Interviewer: A glutamine on a helix stands out at this site, within reach of several antibody loops and flanked by a tyrosine and an isoleucine. It belongs to a glutathione S-transferase-like protein from Gonapodya prolifera.

The target sequence is: MAPNLTLYFSVGSCSGASYLALKVAKIPFTAIRADTKTHKIVATGEDYYQINPKGAVPSLFIDGDLLTENAAILPYIADLAPEAKLAPAAGTPLRYKLHEALSEVGVDLHKLGFGALFNPALQGEARDAQVAKLHGYLKRFDTKLSKNKWLLGETLSVADFYAAVCFSWGAFLKISYDDYPNIVRYQKDFDAVPGIAEAKAEWLSGGPKA

The starting antibody Fv is: VH: EVQLQQSGPELVKPGASVKMSCKASGYFFTSFYMHWVKQKPGQGLEWIGYISQYRDEIKYNEKFKGKATLTSDKSSSTAYMELSSLTSEDSAVYYCARLGHVAYWGQGTLVTVSA VL: DIVMTQSPATLSVTPGDRVSLSCRASQSIKIGLHWYRQKSHESPRLLIKYASQLDSGIPSRFSGSGSGSDFTLSINSVEPEDVGVYYCQNVSTDSPTFGSGTKLEIK

Computed backbone of the complex, before any changes:
């Protein structure tokens, strides 16, 4: 029996990686939009802390069991539909390169690079220092992508879903990618993956229409 | 499997207090709200309040402030509710419940207040 | 506080009937409504989440509809095991409130 999946997500956030992965893998799921600034479910006003005590997205319920963090959720999605080939098989050596990539994206790019820039209290010289730090991470990823089409090499994986969503924040934050031609190429490659354009439009409009 | 096991029935006199328990298993007890709900015989469900250890938060229905006191013990994964100054209006079944995306309910504790 | 009003109070039906139970909120709760069934001497059982989503393990004969302030639970072919009291629950705030219930009986 296929599991009953519900994804709690927000528009523009890292939860988009899980949203897009579920769509591309053609896995049925219920999408529920949360507002992480108010900590409320958008459609209901329900207290989101009752759903996820951290108040964060994504939250994936698997037959009522809560799983959080893209680094855990994305491999789960990939393994649920192995025919979609979004991850190396568990137990193989390349699988752990996926986990390394997910951790690098989640820790370095997402939290240490971009994270503080979403806090409006970060201003002035402190903000400039954080932007410089982000450019260091962007350069590191650009160099890696000069040698590989995708983070794991020639084959798309769920790590690319996470990285692509994170890289999309550059435009919102007005961070120039002029020095990162391989990230720009990567963004175009990701947007060309079958199903991504439609899934991204749905996600960014607030989820599926009734 | 998630289970909420409540303490047994109580027969008590008016003016007394009673403390009942709800032992949780099969999930991370401290991460989720524990709700308490009253049901008088033949009547509907009335929310009493919740306690959350992760958020260090207790919230009561205004109607039950001063009547109910919620506590919990994370080492035993047990939530408690104490009812004070009992009257016949407090005779009911009392449920503990984890509500939200899923709903898990205890079997209920019957409290009978008898003169 | 949001008041949840259910109707009818009691519904007597024959197995195989299609039935509809009504729940009305005193103000808009969008789709912040859950439905429960409580069988005699049992705890409530979640049937439907967010007005229309079946909980895991609930038979497809159950369905929910509505948004805003008017909600309906439907059973398209009642079975004897469906006897019990049905409650709606407002979940639009952290202070959940329940309707008064609809008792479903088999003739």
């Amino acid at each position: 029996m296929a599991p009953n999946l519900t994804l709690y997500f927000s528009v523009g956030s890292c939860s988009g990686a899980s949203y897009l992965a579920l769509k591309v893998a053609k896995i049925p799921f219920t999408a529920i939009r949360a507002d992480t600034k108010t900590h409320k479910i958008v459609a209901t006003g329900e207290d989101y802390y009752q759903i996820n005590p951290k108040g964060a997205v994504p939250s994936l319920f698997i037959d009522g069991d809560l799983l959080t963090e893209n680094a855990a959720i994305l491999p789960y999605i990939a393994d649920l539909a192995p025919e979609a080939k979004l991850a190396p098989a568990a137990g193989t050596p390349l699988r752990y390169k996926l986990h390394e990539a997910l951790s690098e994206v989640g820790v370095d790019l997402h939290k240490l690079g971009f994270g503080a820039l979403f806090n409006p209290a970060l201003q002035g010289e402190a903000r400039d220092a954080q932007v410089a730090k982000l450019h260091g991470y962007l350069k590191r990823f650009d160099t890696k992508l000069s040698k590989n089409k995708w983070l794991l090499g020639e084959t798309l994986s769920v790590a690319d879903f996470y990285a692509a969503v994170c890289f999309s924040w550059g435009a919102f934050l007005k961070i120039s990618y002029d020095d990162y031609p391989n990230i720009v190429r990567y963004q175009k490659d990701f947007d060309a993956v079958p199903g991504i354009a439609e899934a991204k439009a749905e996600w960014l409009s607030g989820g599926p229409k009734a | 499997e998630v289970q909420l096991q409540q303490s047994g029935p109580e027969l008590v006199k008016p003016g007394a207090s009673v403390k009942m328990s709800c032992k949780a298993s099969g999930y991370f007890f401290t991460s989720f709200y524990m709700h308490w709900v009253k049901q008088k015989p033949g009547q509907g469900l009335e929310w009493i309040g919740y306690i959350s250890q992760y958020r260090d938060e207790i919230k009561y229905n205004e109607k039950f402030k001063g009547k109910a006191t919620l506590t919990s013990d994370k080492s035993s994964s047990t939530a408690y509710m104490e009812l004070s100054s009992l009257t016949s209006e407090d005779s009911a079944v009392y449920y503990c419940a984890r509500l939200g995306h899923v709903a898990y309910w205890g079997q209920g504790t019957l409290v009978t207040v008898s003169a | 506080d949001i008041v949840m009003t259910q109707s009818p109070a009691t519904l007597s039906v024959t197995p195989g009937d299609r039935v509809s139970l009504s729940c009305r909120a005193s103000q808009s709760i969008k789709i912040g409504l859950h439905w429960y069934r409580q069988k005699s001497h049992e705890s409530p059982r979640l049937l439907i989440k967010y007005a229309s989503q079946l909980d895991s393990g609930i038979p497809s004969r159950f369905s929910g509809s509505g948004s805003g302030s008017d909600f309906t639970l439907s059973i398209n072919s009642v079975e004897p095991e469906d006897v019990g009291v049905y409650y709606c629950q407002n979940v639009s705030t952290d202070s959940p409130t329940f309707g008064s219930g609809t008792k479903l009986e088999i003739k």

Its heavy chain (HC) and light chain (LC) are each numbered sequentially. What kind of evidence is there?

Designer: Every structure and effect here is a computed prediction, with no binding measurements behind it. That glutamine, target Q50, lies between a loop spanning V42 to D47 and a strand surface carrying Y8 and F61.

Interviewer: The first candidate is HC F28I/Y33L. F28 has no stable target contact, while Y33 hydrogen-bonds to target D47 and packs against D47, Y49 and Q50. What happens?

Designer: Affinity is expected to stay about level, and the parent sequence stands. HC L33 lies against Q50 and bonds to it through its backbone. HC H35 loses its bond to Q50, but HC S31 and F32 settle against target P53, which may compensate.

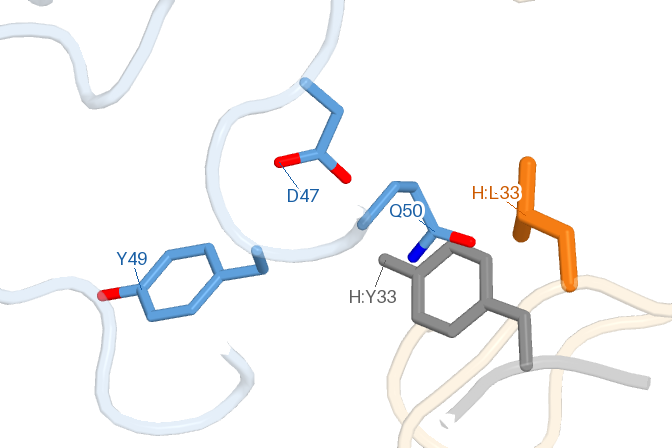
HC Y33L is shown with target D47, Y49 and Q50, the old side chain in gray, the new in orange and the target in blue. Dashes in these pictures mark polar contacts in a single prediction; the description keeps to bonds found in a majority of the models.

Interviewer: And HC Y33K with LC S56V, where the CDR-L2 serine only grazes target N4?

Designer: This pair is expected to reduce affinity. HC K33 forms a salt bridge with target D47, and LC V56 meets N4 and D63. The surroundings shift as with leucine, so perhaps burying charged groups costs more than the bridge returns.

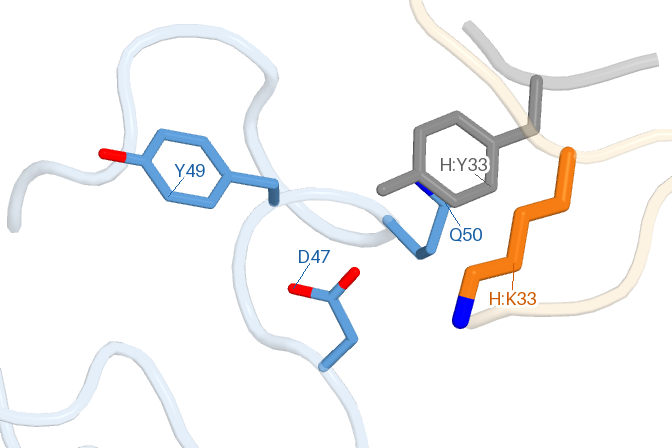
HC Y33K is shown beside target D47, Y49 and Q50.

Interviewer: Next is HC L99E with LC Y50M. L99 skims target Q50; LC Y50 hydrogen-bonds to target Y8 and E46 and rests on I32, T44 and E46.

Designer: Together they are expected to reduce affinity sharply, and no reliable binding pose emerges. Methionine lacks tyrosine's hydroxyl, and glutamate brings negative charge toward an acidic loop. Either could be responsible.

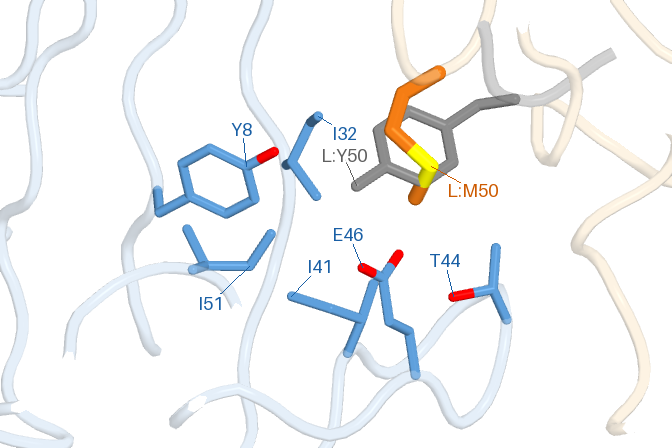
LC Y50M appears with target Y8, I32, I41, T44, E46 and I51.

Interviewer: What about HC S31D with LC I31T? The serine brushes target P53, and the isoleucine packs on target A43, with a hydrogen bond between their backbones.

Designer: These are expected to enhance affinity, and the candidate becomes the parent sequence. LC T31 keeps the backbone bond and adds a side-chain bond to A43's backbone, while HC D31 packs against P53. A small hydroxyl plausibly suits an exposed loop backbone, though the mutations share the credit. LC Y50 loses its bond to target Y8.

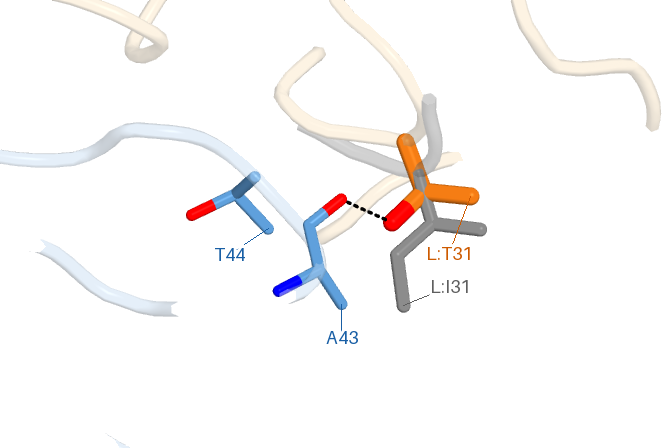
LC I31T is drawn next to target A43 and T44.

Interviewer: How does HC R55K/G100S fare? R55 lies against target Y49, and G100 lightly touches E46, Q50 and I51.

Designer: It is expected to reduce affinity. HC K55 still meets Y49, while HC S100 and the L99 backbone gain hydrogen bonds to Q50. Those additions don't explain a loss; glycine's flexibility or arginine's flat end may matter more.

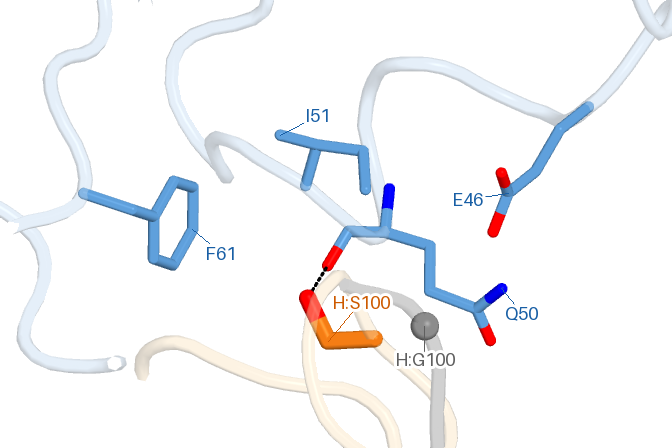
HC G100S is shown among target E46, Q50, I51 and F61.

Interviewer: Take HC H101E with LC Y50F. H101, in CDR-H3, sits on target T6, Y8 and F61 and hydrogen-bonds to Y8. LC Y50 contacts target T44 and bonds to E46.

Designer: The pair is expected to reduce affinity greatly, leaving the binding mode unresolved. Glutamate probably suits that aromatic patch poorly, and phenylalanine cannot donate a hydrogen bond to E46.

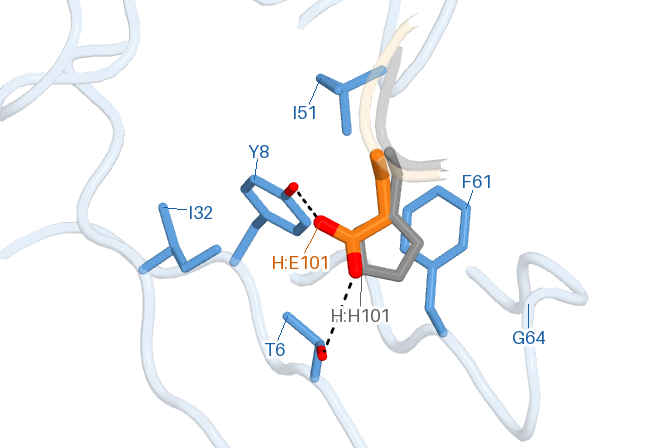
HC H101E appears with target T6, Y8, I32, I51, F61 and G64.

Interviewer: Suppose tyrosines replace the arginine on target Y49 and the histidine on target Y8, in HC R55Y/H101Y?

Designer: That is expected to reduce affinity severely, with no dependable placement of the antibody. Tyrosine offers a ring and a hydrogen-bonding group, but its length may not fit histidine's space. The change at HC 55 could also contribute.

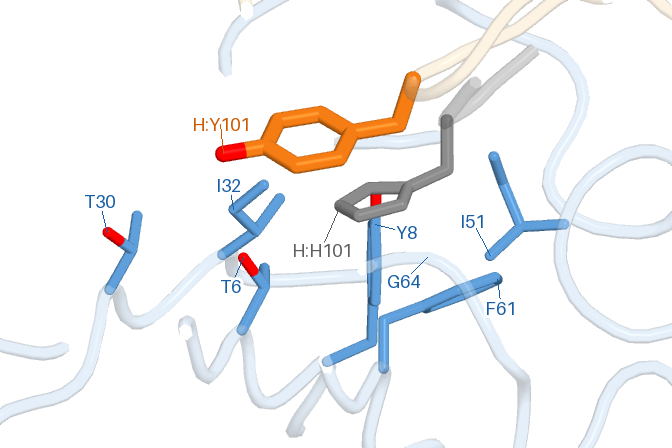
HC H101Y, laid onto the parent's pose, is shown with target T6, Y8, T30, I32, I51, F61 and G64.

Interviewer: HC L99S/H101V puts smaller residues at the light contact with target Q50 and on the Y8 patch. What follows?

Designer: A large reduction in affinity is expected, and the complex is too uncertain to read. Valine's side chain cannot hydrogen-bond to Y8, and serine may remove support for CDR-H3.

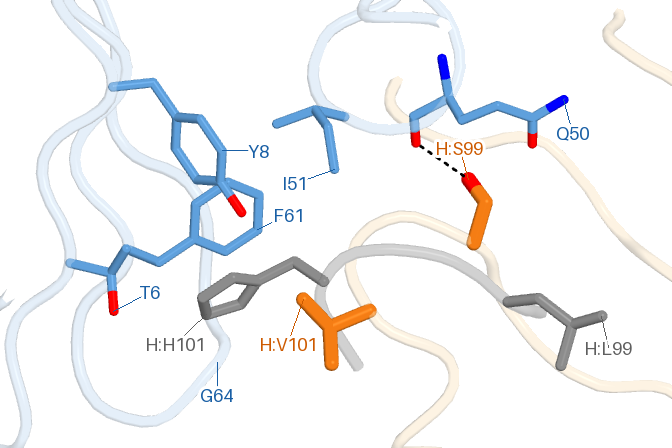
HC L99S/H101V is drawn with target T6, Y8, Q50, I51, F61 and G64.

Interviewer: Then HC R55I with LC T93D, changing the partner of target Y49 and a CDR-L3 threonine that just reaches target G45?

Designer: This candidate is expected to reduce affinity substantially. HC I55 has no lasting target contact, and LC T31 loses its backbone-to-backbone bond with A43. LC D93 approaches target E46 while neighboring LC D94 is already near D47, so charge repulsion is plausible.

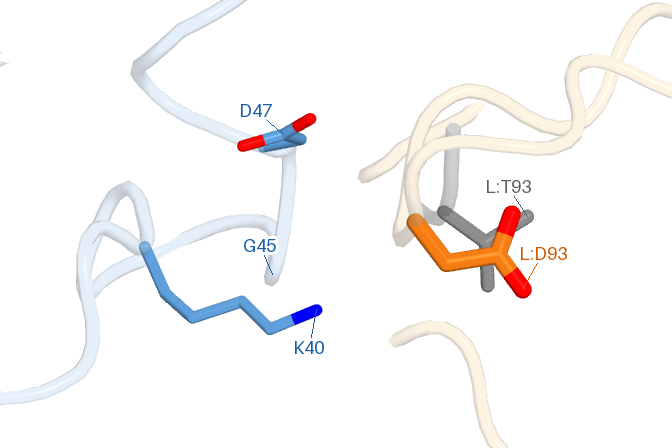
LC T93D is shown near target K40, G45 and D47.

Interviewer: Consider HC Y33N/R98F. Y33 spans target D47, Y49 and Q50, whereas R98 grazes F61 and G64.

Designer: The mutations are expected to reduce affinity steeply, and no convincing pose remains. Since leucine is tolerated at HC 33, losing the ring may not be the whole story. Asparagine offers less hydrophobic surface, and R98 may brace the base of CDR-H3.

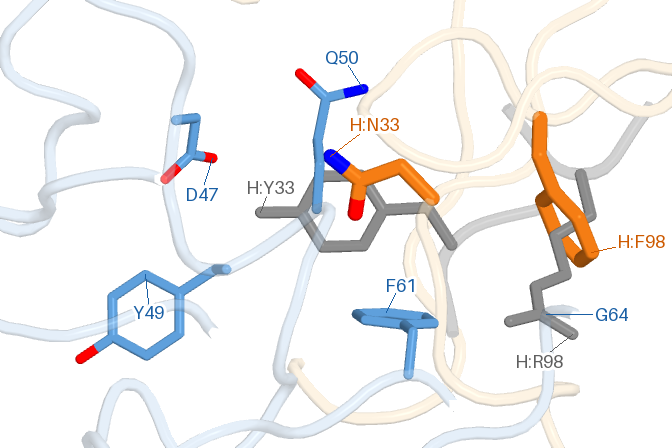
HC Y33N/R98F appears beside target D47, Y49, Q50, F61 and G64.

Interviewer: HC D31S restores serine where aspartate packs on target P53. It comes with LC I29V, at a faint contact with target T44. What is the result?

Designer: Lower affinity is expected. HC S31 only brushes P53, while LC V29 stays marginal and LC K30 gains contact with T44. This fits a useful role for the aspartate, though the valine prevents a clean test.

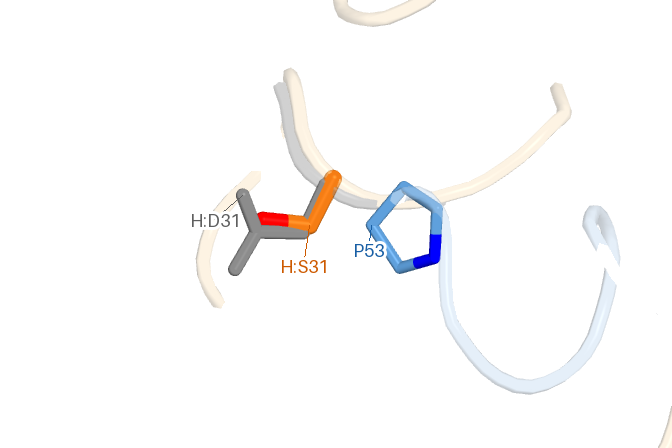
HC D31S is shown against target P53.

Interviewer: What of HC H35T with LC G32Y? H35 hydrogen-bonds to target Q50, and G32 is barely in contact with target T44.

Designer: They are expected to reduce affinity heavily, with no trustworthy arrangement of the complex. Threonine is probably too short to reach Q50, and tyrosine may crowd the target loop where glycine leaves room.

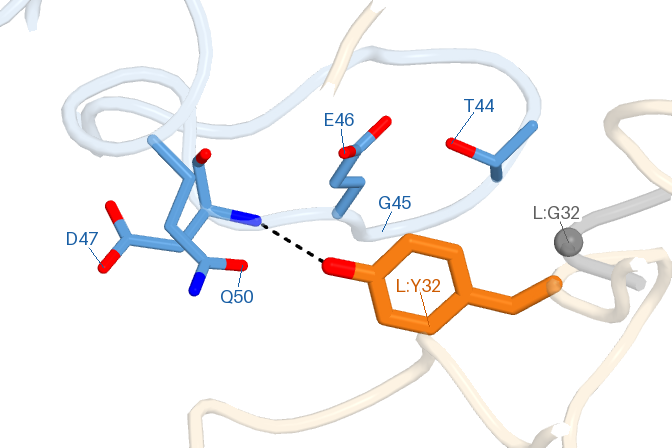
LC G32Y is drawn with target T44, G45, E46, D47 and Q50.

Interviewer: HC Y33A/R55W changes two residues that lie against target Y49, the first also contacting D47 and Q50. How does that go?

Designer: It is expected to reduce affinity considerably. HC W55 spreads over target Y49, P53 and K54 and bonds to P53's backbone. However, HC A33 scarcely reaches Q50, and LC K30 loses its bond to target V42. Extra contact at the rim apparently cannot replace central packing.

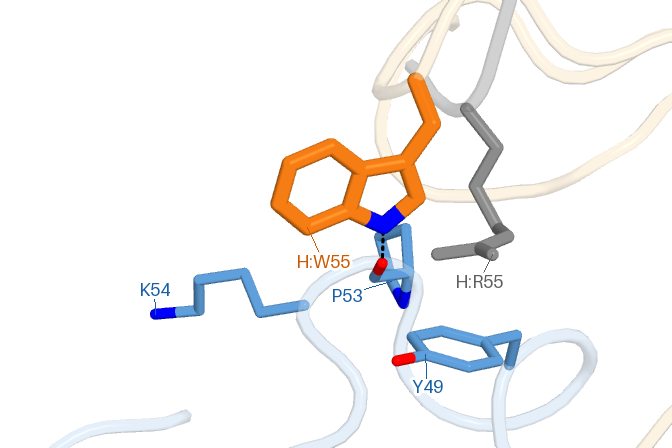
HC R55W appears with target Y49, P53 and K54.

Interviewer: And HC F32N with LC T31G? F32 rests on target L66, while T31 bonds to target A43 through backbone and side chain.

Designer: Here a major drop in affinity is expected. HC N32 contacts P53 instead of L66, and LC G31 keeps only the backbone bond. HC D31 also leaves P53, and HC Y33 loses its bond to D47. Both the hydrophobic ring and the hydroxyl may help seat the loops.

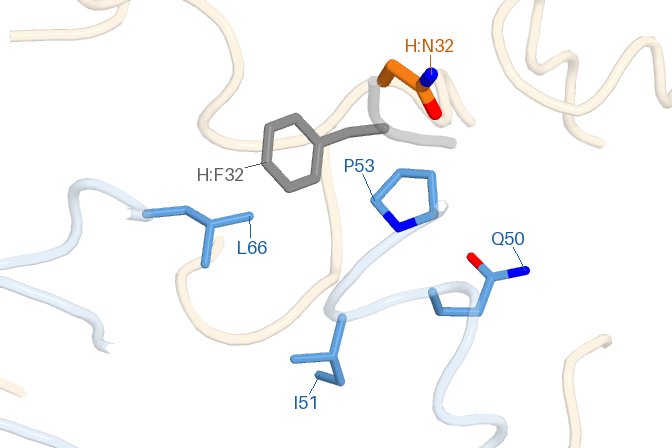
HC F32N is shown with target Q50, I51, P53 and L66.

Interviewer: What about HC V102N/A103I in CDR-H3? V102 now only skims target G64, and A103 has no regular target contact.

Designer: The pair is expected to enhance affinity greatly, making this the parent sequence. HC N102 lightly touches target F61 and G64, and I103 makes no steady contact, so direct interactions explain little. Elsewhere, HC F32 gains packing on F61 and LC S92 on target G45, suggesting that the loops sit better.

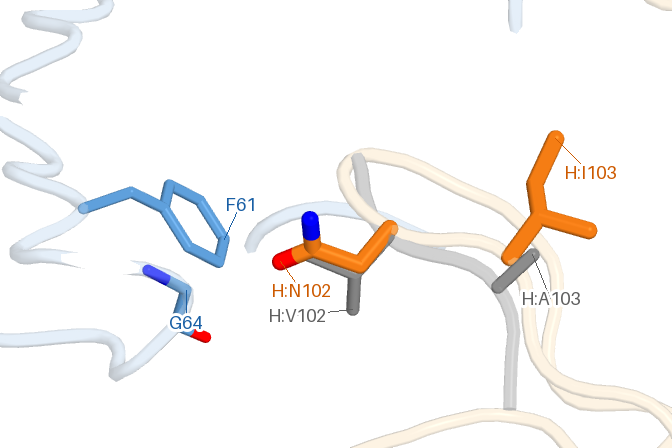
HC V102N/A103I is drawn near target F61 and G64.

Interviewer: On that parent, how does HC Y33L/H101W do? The tyrosine still bonds to target D47, and the histidine to target Y8.

Designer: It is expected to reduce affinity drastically, and the pose becomes indeterminate. Leucine's earlier tolerance casts suspicion on tryptophan, which may be too bulky here, although the background differs.

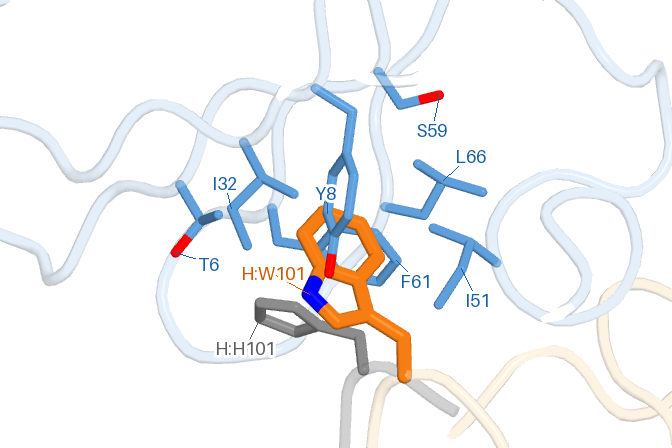
HC H101W, laid onto the parent's pose, appears with target T6, Y8, I32, I51, S59, F61 and L66.

Interviewer: Take HC H101T with LC K30I. H101 covers target T6, Y8 and F61; K30 bonds to the target V42 backbone and packs on A43 and T44.

Designer: Much lower affinity is expected. HC T101 retains the Y8 bond and F61 contact but loses packing on T6 and Y8. LC I30 keeps only T44, the CDR-L1 backbone pairing slips from A43 to T44, and HC Y33 leaves D47. The Y8 bond alone seems insufficient to preserve the fit.

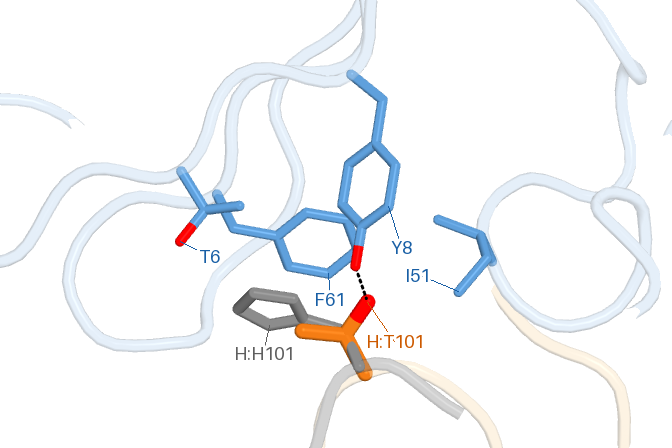
HC H101T is shown with target T6, Y8, I51 and F61.

Interviewer: Which design comes out best overall?

Designer: The one carrying HC S31D/V102N/A103I and LC I31T. Its interface is modelled with confidence, and the mutations are expected to enhance affinity greatly over the start.

Its sequence is: VH: EVQLQQSGPELVKPGASVKMSCKASGYFFTDFYMHWVKQKPGQGLEWIGYISQYRDEIKYNEKFKGKATLTSDKSSSTAYMELSSLTSEDSAVYYCARLGHNIYWGQGTLVTVSA VL: DIVMTQSPATLSVTPGDRVSLSCRASQSIKTGLHWYRQKSHESPRLLIKYASQLDSGIPSRFSGSGSGSDFTLSINSVEPEDVGVYYCQNVSTDSPTFGSGTKLEIK

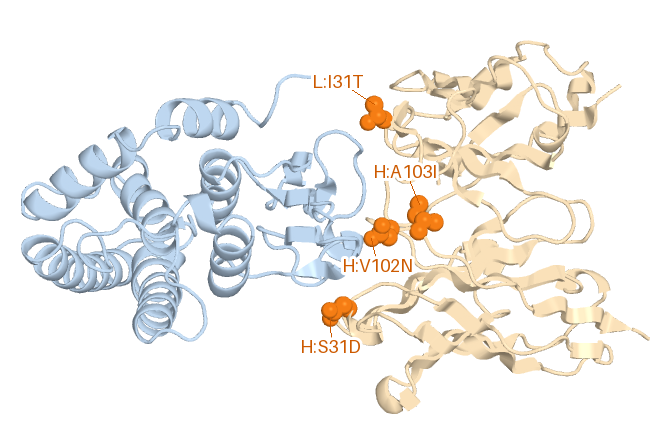
The final complex is shown with the target in pale blue, the binder in pale orange and the changed side chains as orange spheres.

Interviewer: What does this target want from a binder?

Designer: The predictions favor a compact, hydrogen-bonding ring at HC 101 against target Y8 and F61, with hydrophobic HC F32 on F61 and L66. Around target Y49 and Q50, they favor tyrosine or possibly leucine at HC 33, alongside HC H35 and R55, with HC D31 and Y54 on P53. The target's V42 to D47 loop suits hydrogen-bond donors: LC K30 and T31 for its backbone, and LC Y50 for E46. HC N102 and I103 are favored together, probably for loop shape.

They disfavor replacing HC H101, crowding the glycines at HC 100 and LC 32, and adding negative charge near target E46 and D47. Because the mutations come in pairs, each single-position preference remains an inference.